The target is a PASTA domain-containing protein from Candidatus Pelagibacter sp., possibly just one domain of it.

Target sequence: MSVYEGMAMWASITTPNTRFEPKYTINLVVDDETASQLKSEGYNVKDMEEGPTITIKRNVSGPNEMIRKAPALMDKNKNVLDCLVGNGSKVRVQAKPWKMNKNGQAFQGLELQAVQVIDLVQYSGGDGDEFDVLDNESEVDEL

Starting minibinder: SEEEIEFYMRRFGMSRDEAEEFMRLINMLKRLPEGSPEYKRIMRRVARQFGDDRDVAEYIFEALQ

Structures and binding changes alike are computed rather than measured, with each variant scored on its modelled interface.

The binder variant p.Ala57Ser/p.Ile60Val is predicted to bind far more tightly and becomes the parent sequence. Both positions lie in helix 4. Ser57 keeps alanine's contacts with target Trp98 and Phe107 but loses Met100, while Val60 meets Phe107 as isoleucine did. Elsewhere, binder Glu34 and Tyr39 gain contacts with target Asn103, and binder Arg44 reaches target Gln105. The helix may settle differently against the aromatic rings, but neither change can be credited alone.

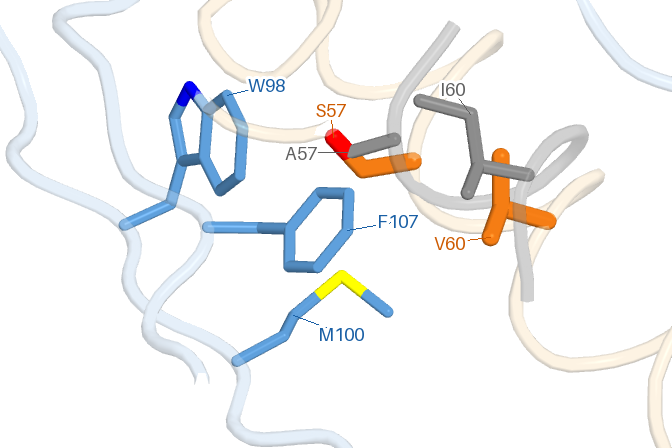
p.Ala57Ser/p.Ile60Val beside target Trp98, Met100 and Phe107, with old side chains gray, new ones orange and target residues blue. Here and below, any dashes link polar atoms that lie close in one sampled model; the text counts only contacts that most of the models share.

With p.Gly51Phe/p.Arg54Leu/p.Ser57Tyr, predicted affinity falls sharply. In the parent sequence, loop residue Gly51 forms a backbone hydrogen bond with target Gln108, and Arg54 and Ser57 in helix 4 lie against target Trp98. The variant cannot be placed reliably. Two new rings at such close contacts may crowd the interface, outweighing any relief from removing Arg54's charge near target Lys96.

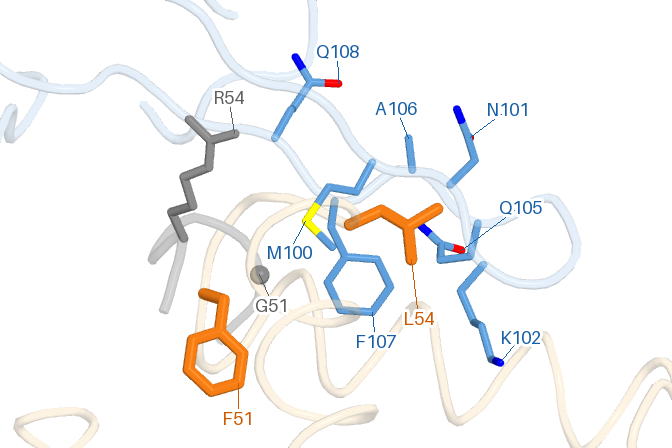
p.Arg54Leu and p.Gly51Phe laid onto the parent's pose, with target Met100 to Lys102 and Gln105 to Gln108.

The variant p.Arg11Met/p.Val60Ala/p.Gln65Val is far inferior by the score. Position 11 in helix 1 and position 65 at the binder's end only graze target Glu21 and Lys102, respectively, before and after. Ala60, however, loses valine's hold on target Phe107. That missing hydrophobic contact is the likeliest cause, although binder Ser57 now reaches target Met100.

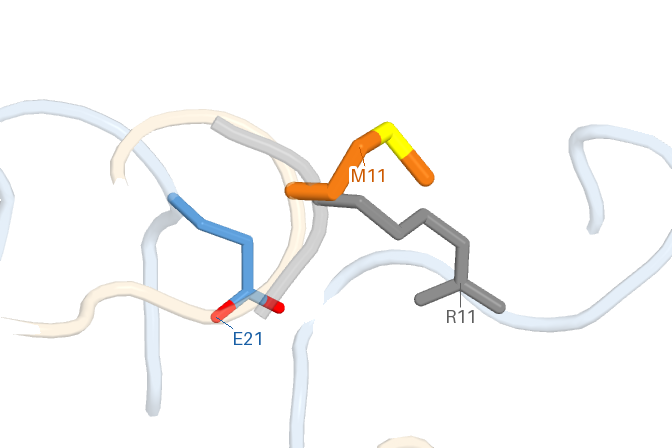
p.Arg11Met near target Glu21.

The pair p.Ala47Thr/p.Asp52Asn is predicted to be very harmful. Ala47 in helix 3 fits against target Gln105 and Phe107, while loop residue Asp52 only skirts target Asn44, Trp98, Gln108 and Gly109. No dependable binding mode emerges for the variant. Threonine's branch may not fit where alanine's methyl did, or the lost charge may matter.

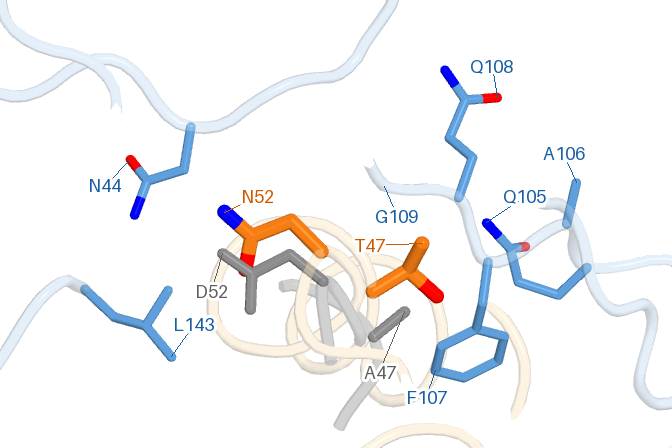
p.Asp52Asn and p.Ala47Thr near target Asn44, Gln105 to Gly109 and Leu143.

Predicted affinity rises with p.Arg11Lys/p.Met43Leu/p.Val60Ile, which becomes the parent sequence. Lys11 stays at the fringe of target Glu21. Leu43 in helix 3 takes over methionine's contacts with target Lys102, Gln105 and Phe107, and the restored Ile60 still meets Phe107. Binder Leu64 gains contact with target Lys102, while binder Tyr39 loses its hydrogen bond to target Asn103. Snugger packing around the Phe107 ring is plausible, though the contributions cannot be separated.

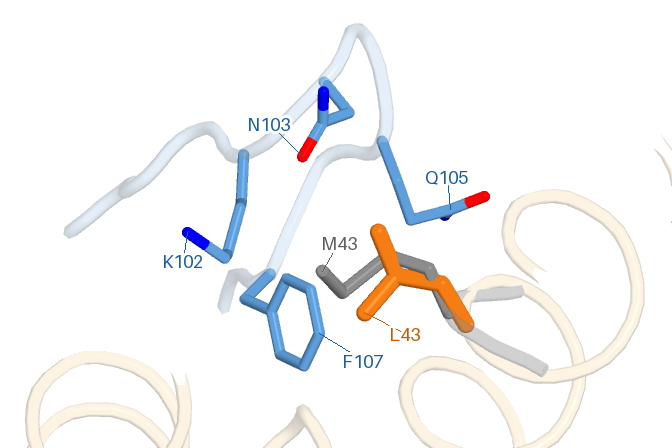
p.Met43Leu with target Lys102, Asn103, Gln105 and Phe107.

The variant p.Lys11Arg/p.Asp53Pro is predicted to bind much more weakly. Its placement on the target is uncertain. Arginine at the peripheral position 11 was tolerated earlier, so suspicion falls on proline. It removes the salt bridge from Asp53 to target Lys57 and constrains the loop leading into helix 4.

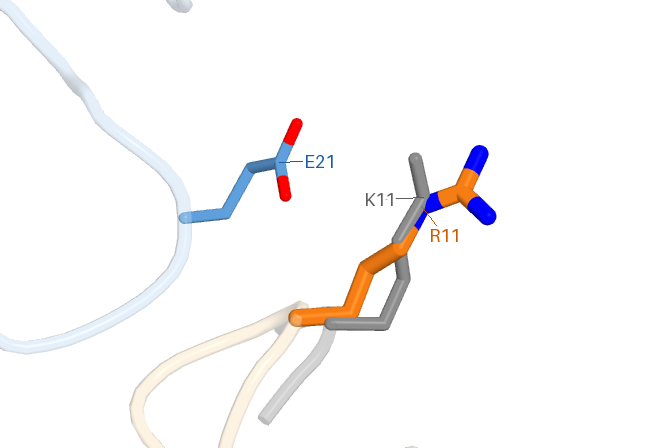
p.Lys11Arg laid onto the parent's pose, near target Glu21.

For p.Tyr39Ile/p.Ile60Lys, predicted affinity drops steeply. Tyr39 in helix 3 makes only glancing contact with target Lys102 and Asn103, whereas Ile60 rests on target Phe107. The variant has no reliable modelled position. Putting a charge into that hydrophobic contact is probably the greater cost.

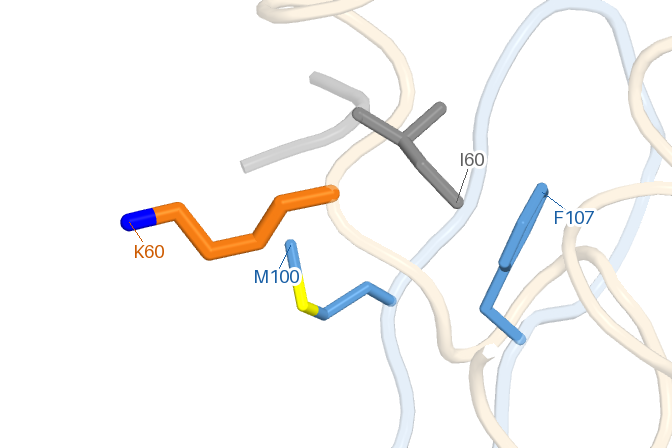
p.Ile60Lys laid onto the parent's pose, with target Met100 and Phe107.

The single change p.Leu64Gln is predicted to be harmful. At the end of helix 4, both side chains lie against target Lys102. Since the contact survives, its character may be what counts: leucine suits the hydrocarbon stem of lysine better than a polar amide does.

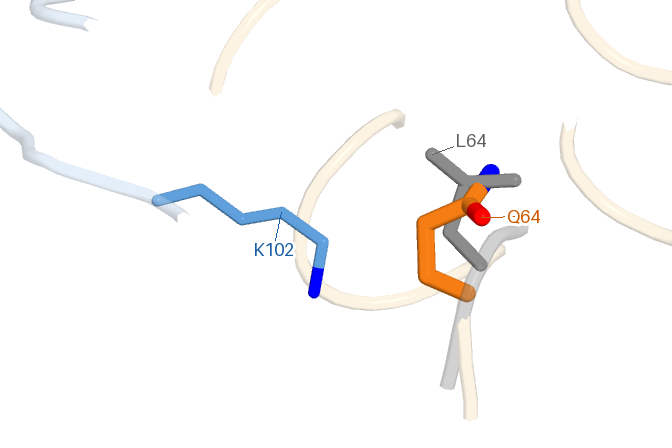
p.Leu64Gln beside target Lys102.

On its own, p.Leu43Ala is far inferior by the score. Leu43 spans target Lys102, Gln105 and Phe107, and with alanine the binder finds no convincing placement. A methyl group is probably too short to fill the space that leucine or methionine occupies.

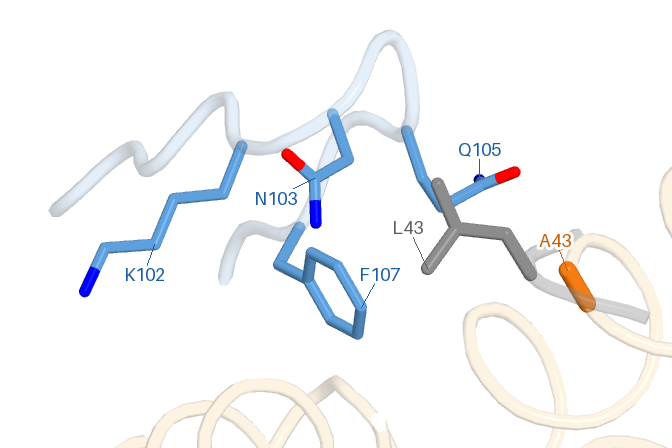
p.Leu43Ala with target Lys102, Asn103, Gln105 and Phe107.

The pair p.Gly35Asp/p.Asp55His is predicted to be helpful, and both changes enter the parent sequence. Loop residue Gly35 was at the edge of target Asn103, and Asp35 makes no lasting contact. In helix 4, His55 gives up aspartate's hydrogen bond to target Asn59 but still lies against it, and it hydrogen-bonds to target Glu21 and the backbone of target Ser61. Binder Asp52 gains contact with target Asn44 and binder Asp53 pairs with target Lys23, while binder Glu34 loses its grip on target Asn103. Histidine, which can donate hydrogen bonds where aspartate cannot, is the likelier contributor.

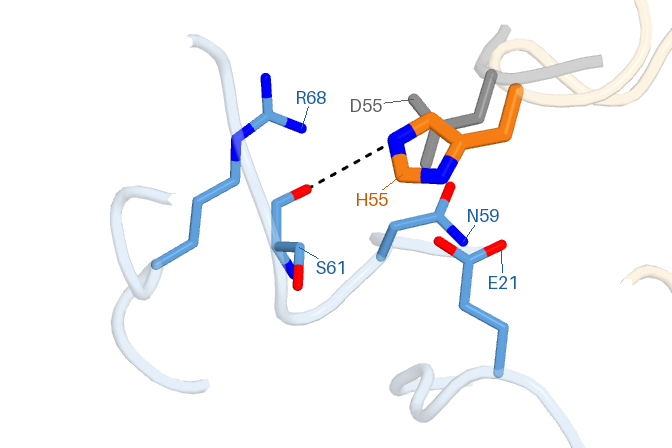
p.Asp55His among target Glu21, Asn59, Ser61 and Arg68.

With p.Phe61Tyr, the binder is predicted to bind more weakly. Phe61 in helix 4 nestles among target Met100, Asn101, Lys102 and Phe107, but tyrosine retains only Lys102. The added hydroxyl seems to displace the ring. New contacts from binder Tyr39 to target Asn103 and from the backbone of binder Leu64 to target Lys102 do not make up the difference.

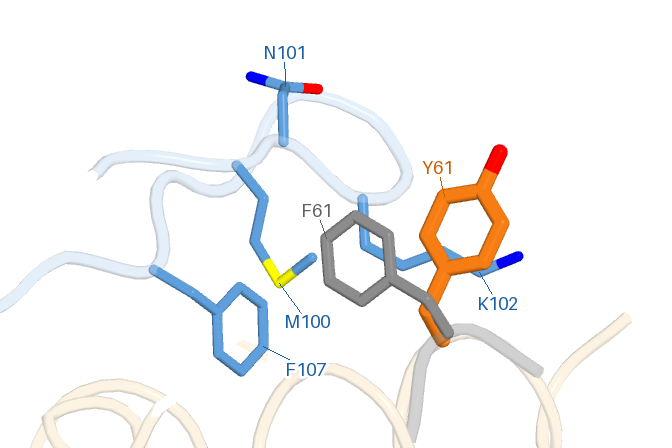
p.Phe61Tyr with target Met100, Asn101, Lys102 and Phe107.

The variant p.Glu34Phe/p.Val46Tyr/p.Ala47Glu is predicted to be severely harmful. Loop residue Glu34 only brushes target Asn103, but Val46 and Ala47 in helix 3 both sit against target Phe107. The modelled complex becomes unreliable, perhaps because a large ring and a carboxylate are forced into a tight, nonpolar contact.

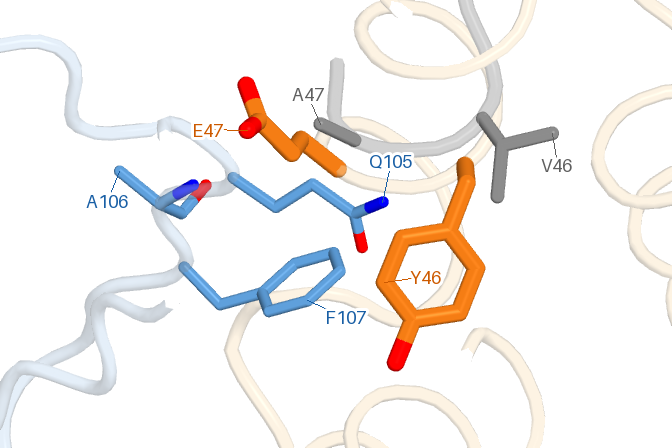
p.Ala47Glu and p.Val46Tyr beside target Gln105, Ala106 and Phe107.

Predicted affinity falls a long way with p.Lys11Ala/p.Ala47Leu. Lys11 by now forms a salt bridge with target Glu21, which alanine cannot make, and leucine adds bulk where Ala47 meets target Gln105 and Phe107. The variant cannot be positioned with confidence. Leucine is hydrophobic, so any trouble it causes is more likely a matter of size than polarity.

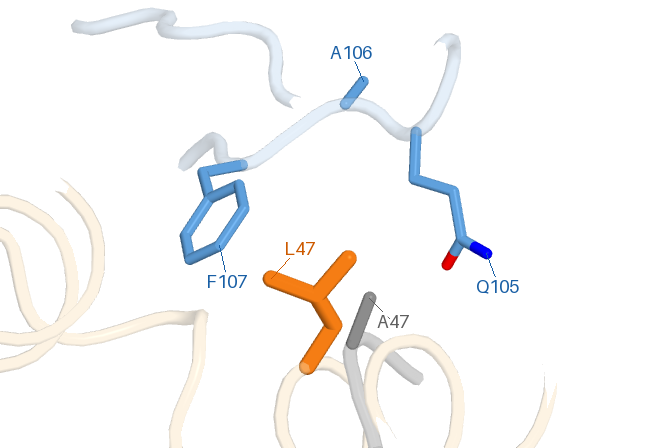
p.Ala47Leu beside target Gln105, Ala106 and Phe107.

The change p.Phe12Tyr is superior by the score and joins the parent sequence. In helix 1, phenylalanine only skims target Glu21 and Lys23, and tyrosine only Glu21. Binder Lys11 trades its salt bridge with Glu21 for a backbone hydrogen bond, and binder Asp53 loses its pairing with Lys23. The gain belongs to this one change, but the contacts do not clearly explain it.

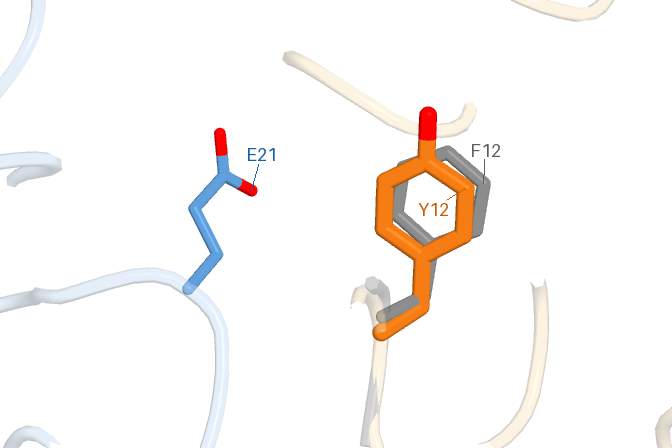
p.Phe12Tyr near target Glu21.

The change p.Glu34Gln is predicted to be harmless, with no clear benefit, and the parent sequence keeps glutamate. This loop position hydrogen-bonds to target Asn103 either way, through the backbone in the case of Glu34. Its charge appears to matter little.

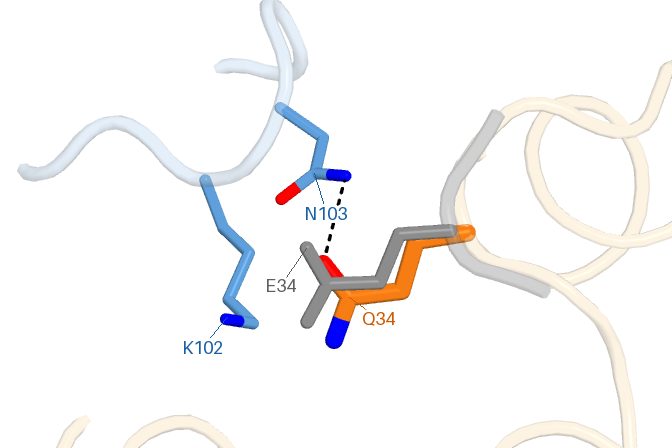
p.Glu34Gln near target Lys102 and Asn103.

In the updated parent sequence, p.Leu43Ala is predicted to bind far more weakly. Alanine keeps target Gln105 but loses Lys102 and Phe107, and binder Leu64 also slips off Lys102. Polar contacts gained by binder Glu34 and Asp53 do not compensate, which supports a need for hydrophobic bulk at position 43.

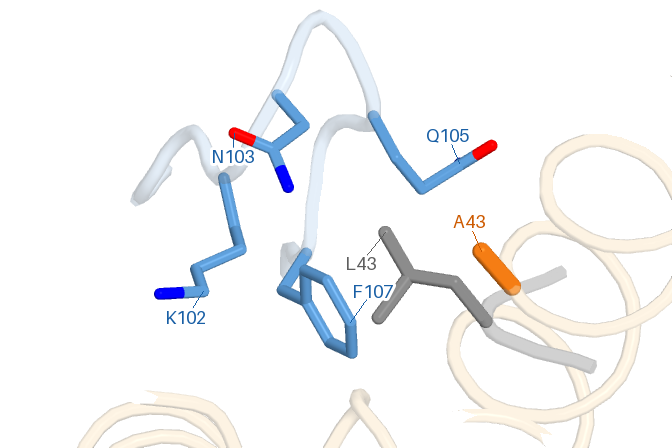
p.Leu43Ala in the updated parent sequence, with target Lys102, Asn103, Gln105 and Phe107.

The pair p.Met9Gln/p.Asp53Lys is greatly inferior by the score. Met9 in helix 1 has only slight contact with target Phe20, whereas Asp53 forms a salt bridge with target Lys57. No trustworthy arrangement is found for the variant. Reversing the charge at position 53 probably turns attraction into repulsion.

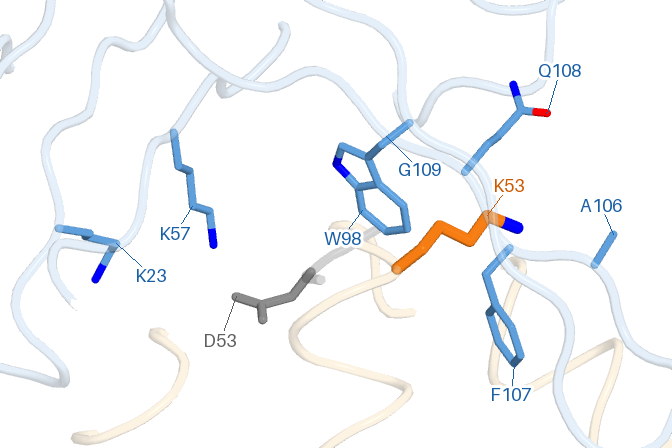
p.Asp53Lys with target Lys23, Lys57, Trp98 and Ala106 to Gly109.

With p.Gly13Ile/p.Arg44Phe/p.Ala47Ser, predicted affinity falls heavily. Ile13, in a loop, reaches target Phe20 and Lys23, where glycine only grazed Phe20. Phe44 in helix 3 meets target Gln105 as arginine did, and Ser47 keeps alanine's contacts while adding a hydrogen bond to Gln105. Other contacts shift both ways, with binder Asp53 no longer nestling against target Lys57 and binder Leu64 leaving target Lys102. The new contacts do not account for the loss, though replacing a loop glycine could strain the backbone.

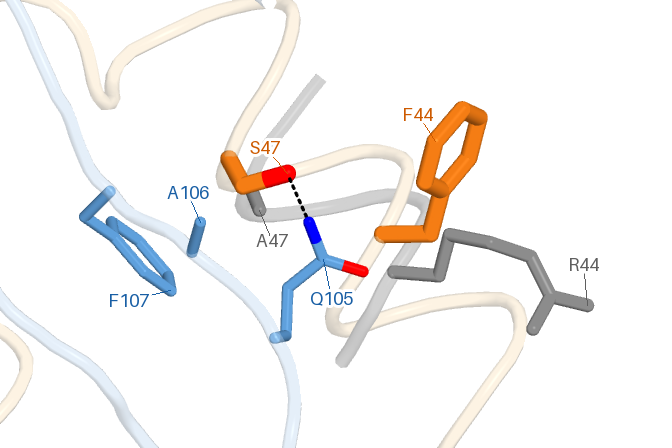
p.Ala47Ser and p.Arg44Phe beside target Gln105, Ala106 and Phe107.

The change p.Arg44Gln leaves predicted affinity about level and is not carried forward. Glutamine lies against target Gln105 just as arginine does, and binder Val46 gains contact with target Phe107. A positive charge seems unnecessary here.

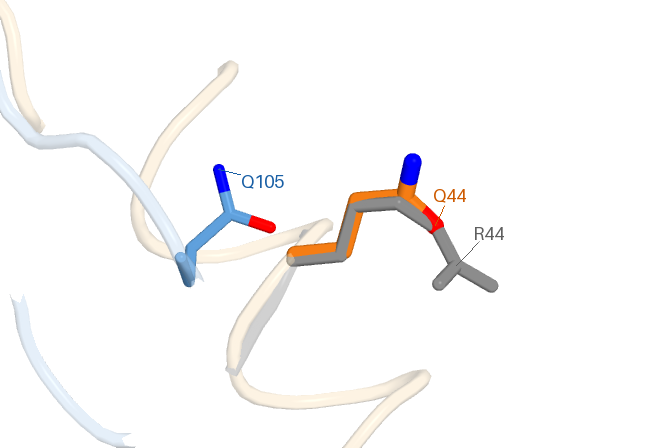
p.Arg44Gln beside target Gln105.

The best design overall is p.Arg11Lys/p.Phe12Tyr/p.Gly35Asp/p.Met43Leu/p.Asp55His/p.Ala57Ser. It has a confidently modelled interface and is predicted to bind far more tightly than the starting minibinder.

Final sequence: SEEEIEFYMRKYGMSRDEAEEFMRLINMLKRLPEDSPEYKRILRRVARQFGDDRHVSEYIFEALQ

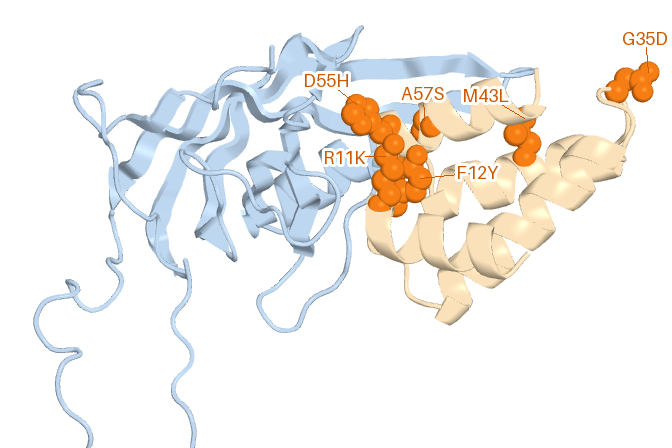
The whole final complex, with the target pale blue, the binder pale orange and side chains that differ from the start as orange spheres.

The predictions favor a binder whose helices 3 and 4 close around target Phe107 and its neighbors Trp98, Met100, Lys102 and Gln105. Single changes give the firmest guidance: on the binder, leucine over alanine at 43, phenylalanine over tyrosine at 61, leucine over glutamine at 64 and, at the edge of the interface, tyrosine over phenylalanine at 12. Combined changes suggest isoleucine or valine at 60 and small residues at close contacts, namely Ala47, Gly51 and Ser57. Around this core, they favor Asp53 facing target Lys57, and His55 hydrogen-bonding to target Glu21. Binder positions 34 and 44 accept glutamine without clear gain. The predictions argue against shrinking the hydrophobic side chains around target Phe107 to alanine or placing charge among them, crowding binder positions 47, 51 and 57, and putting proline or lysine at binder position 53.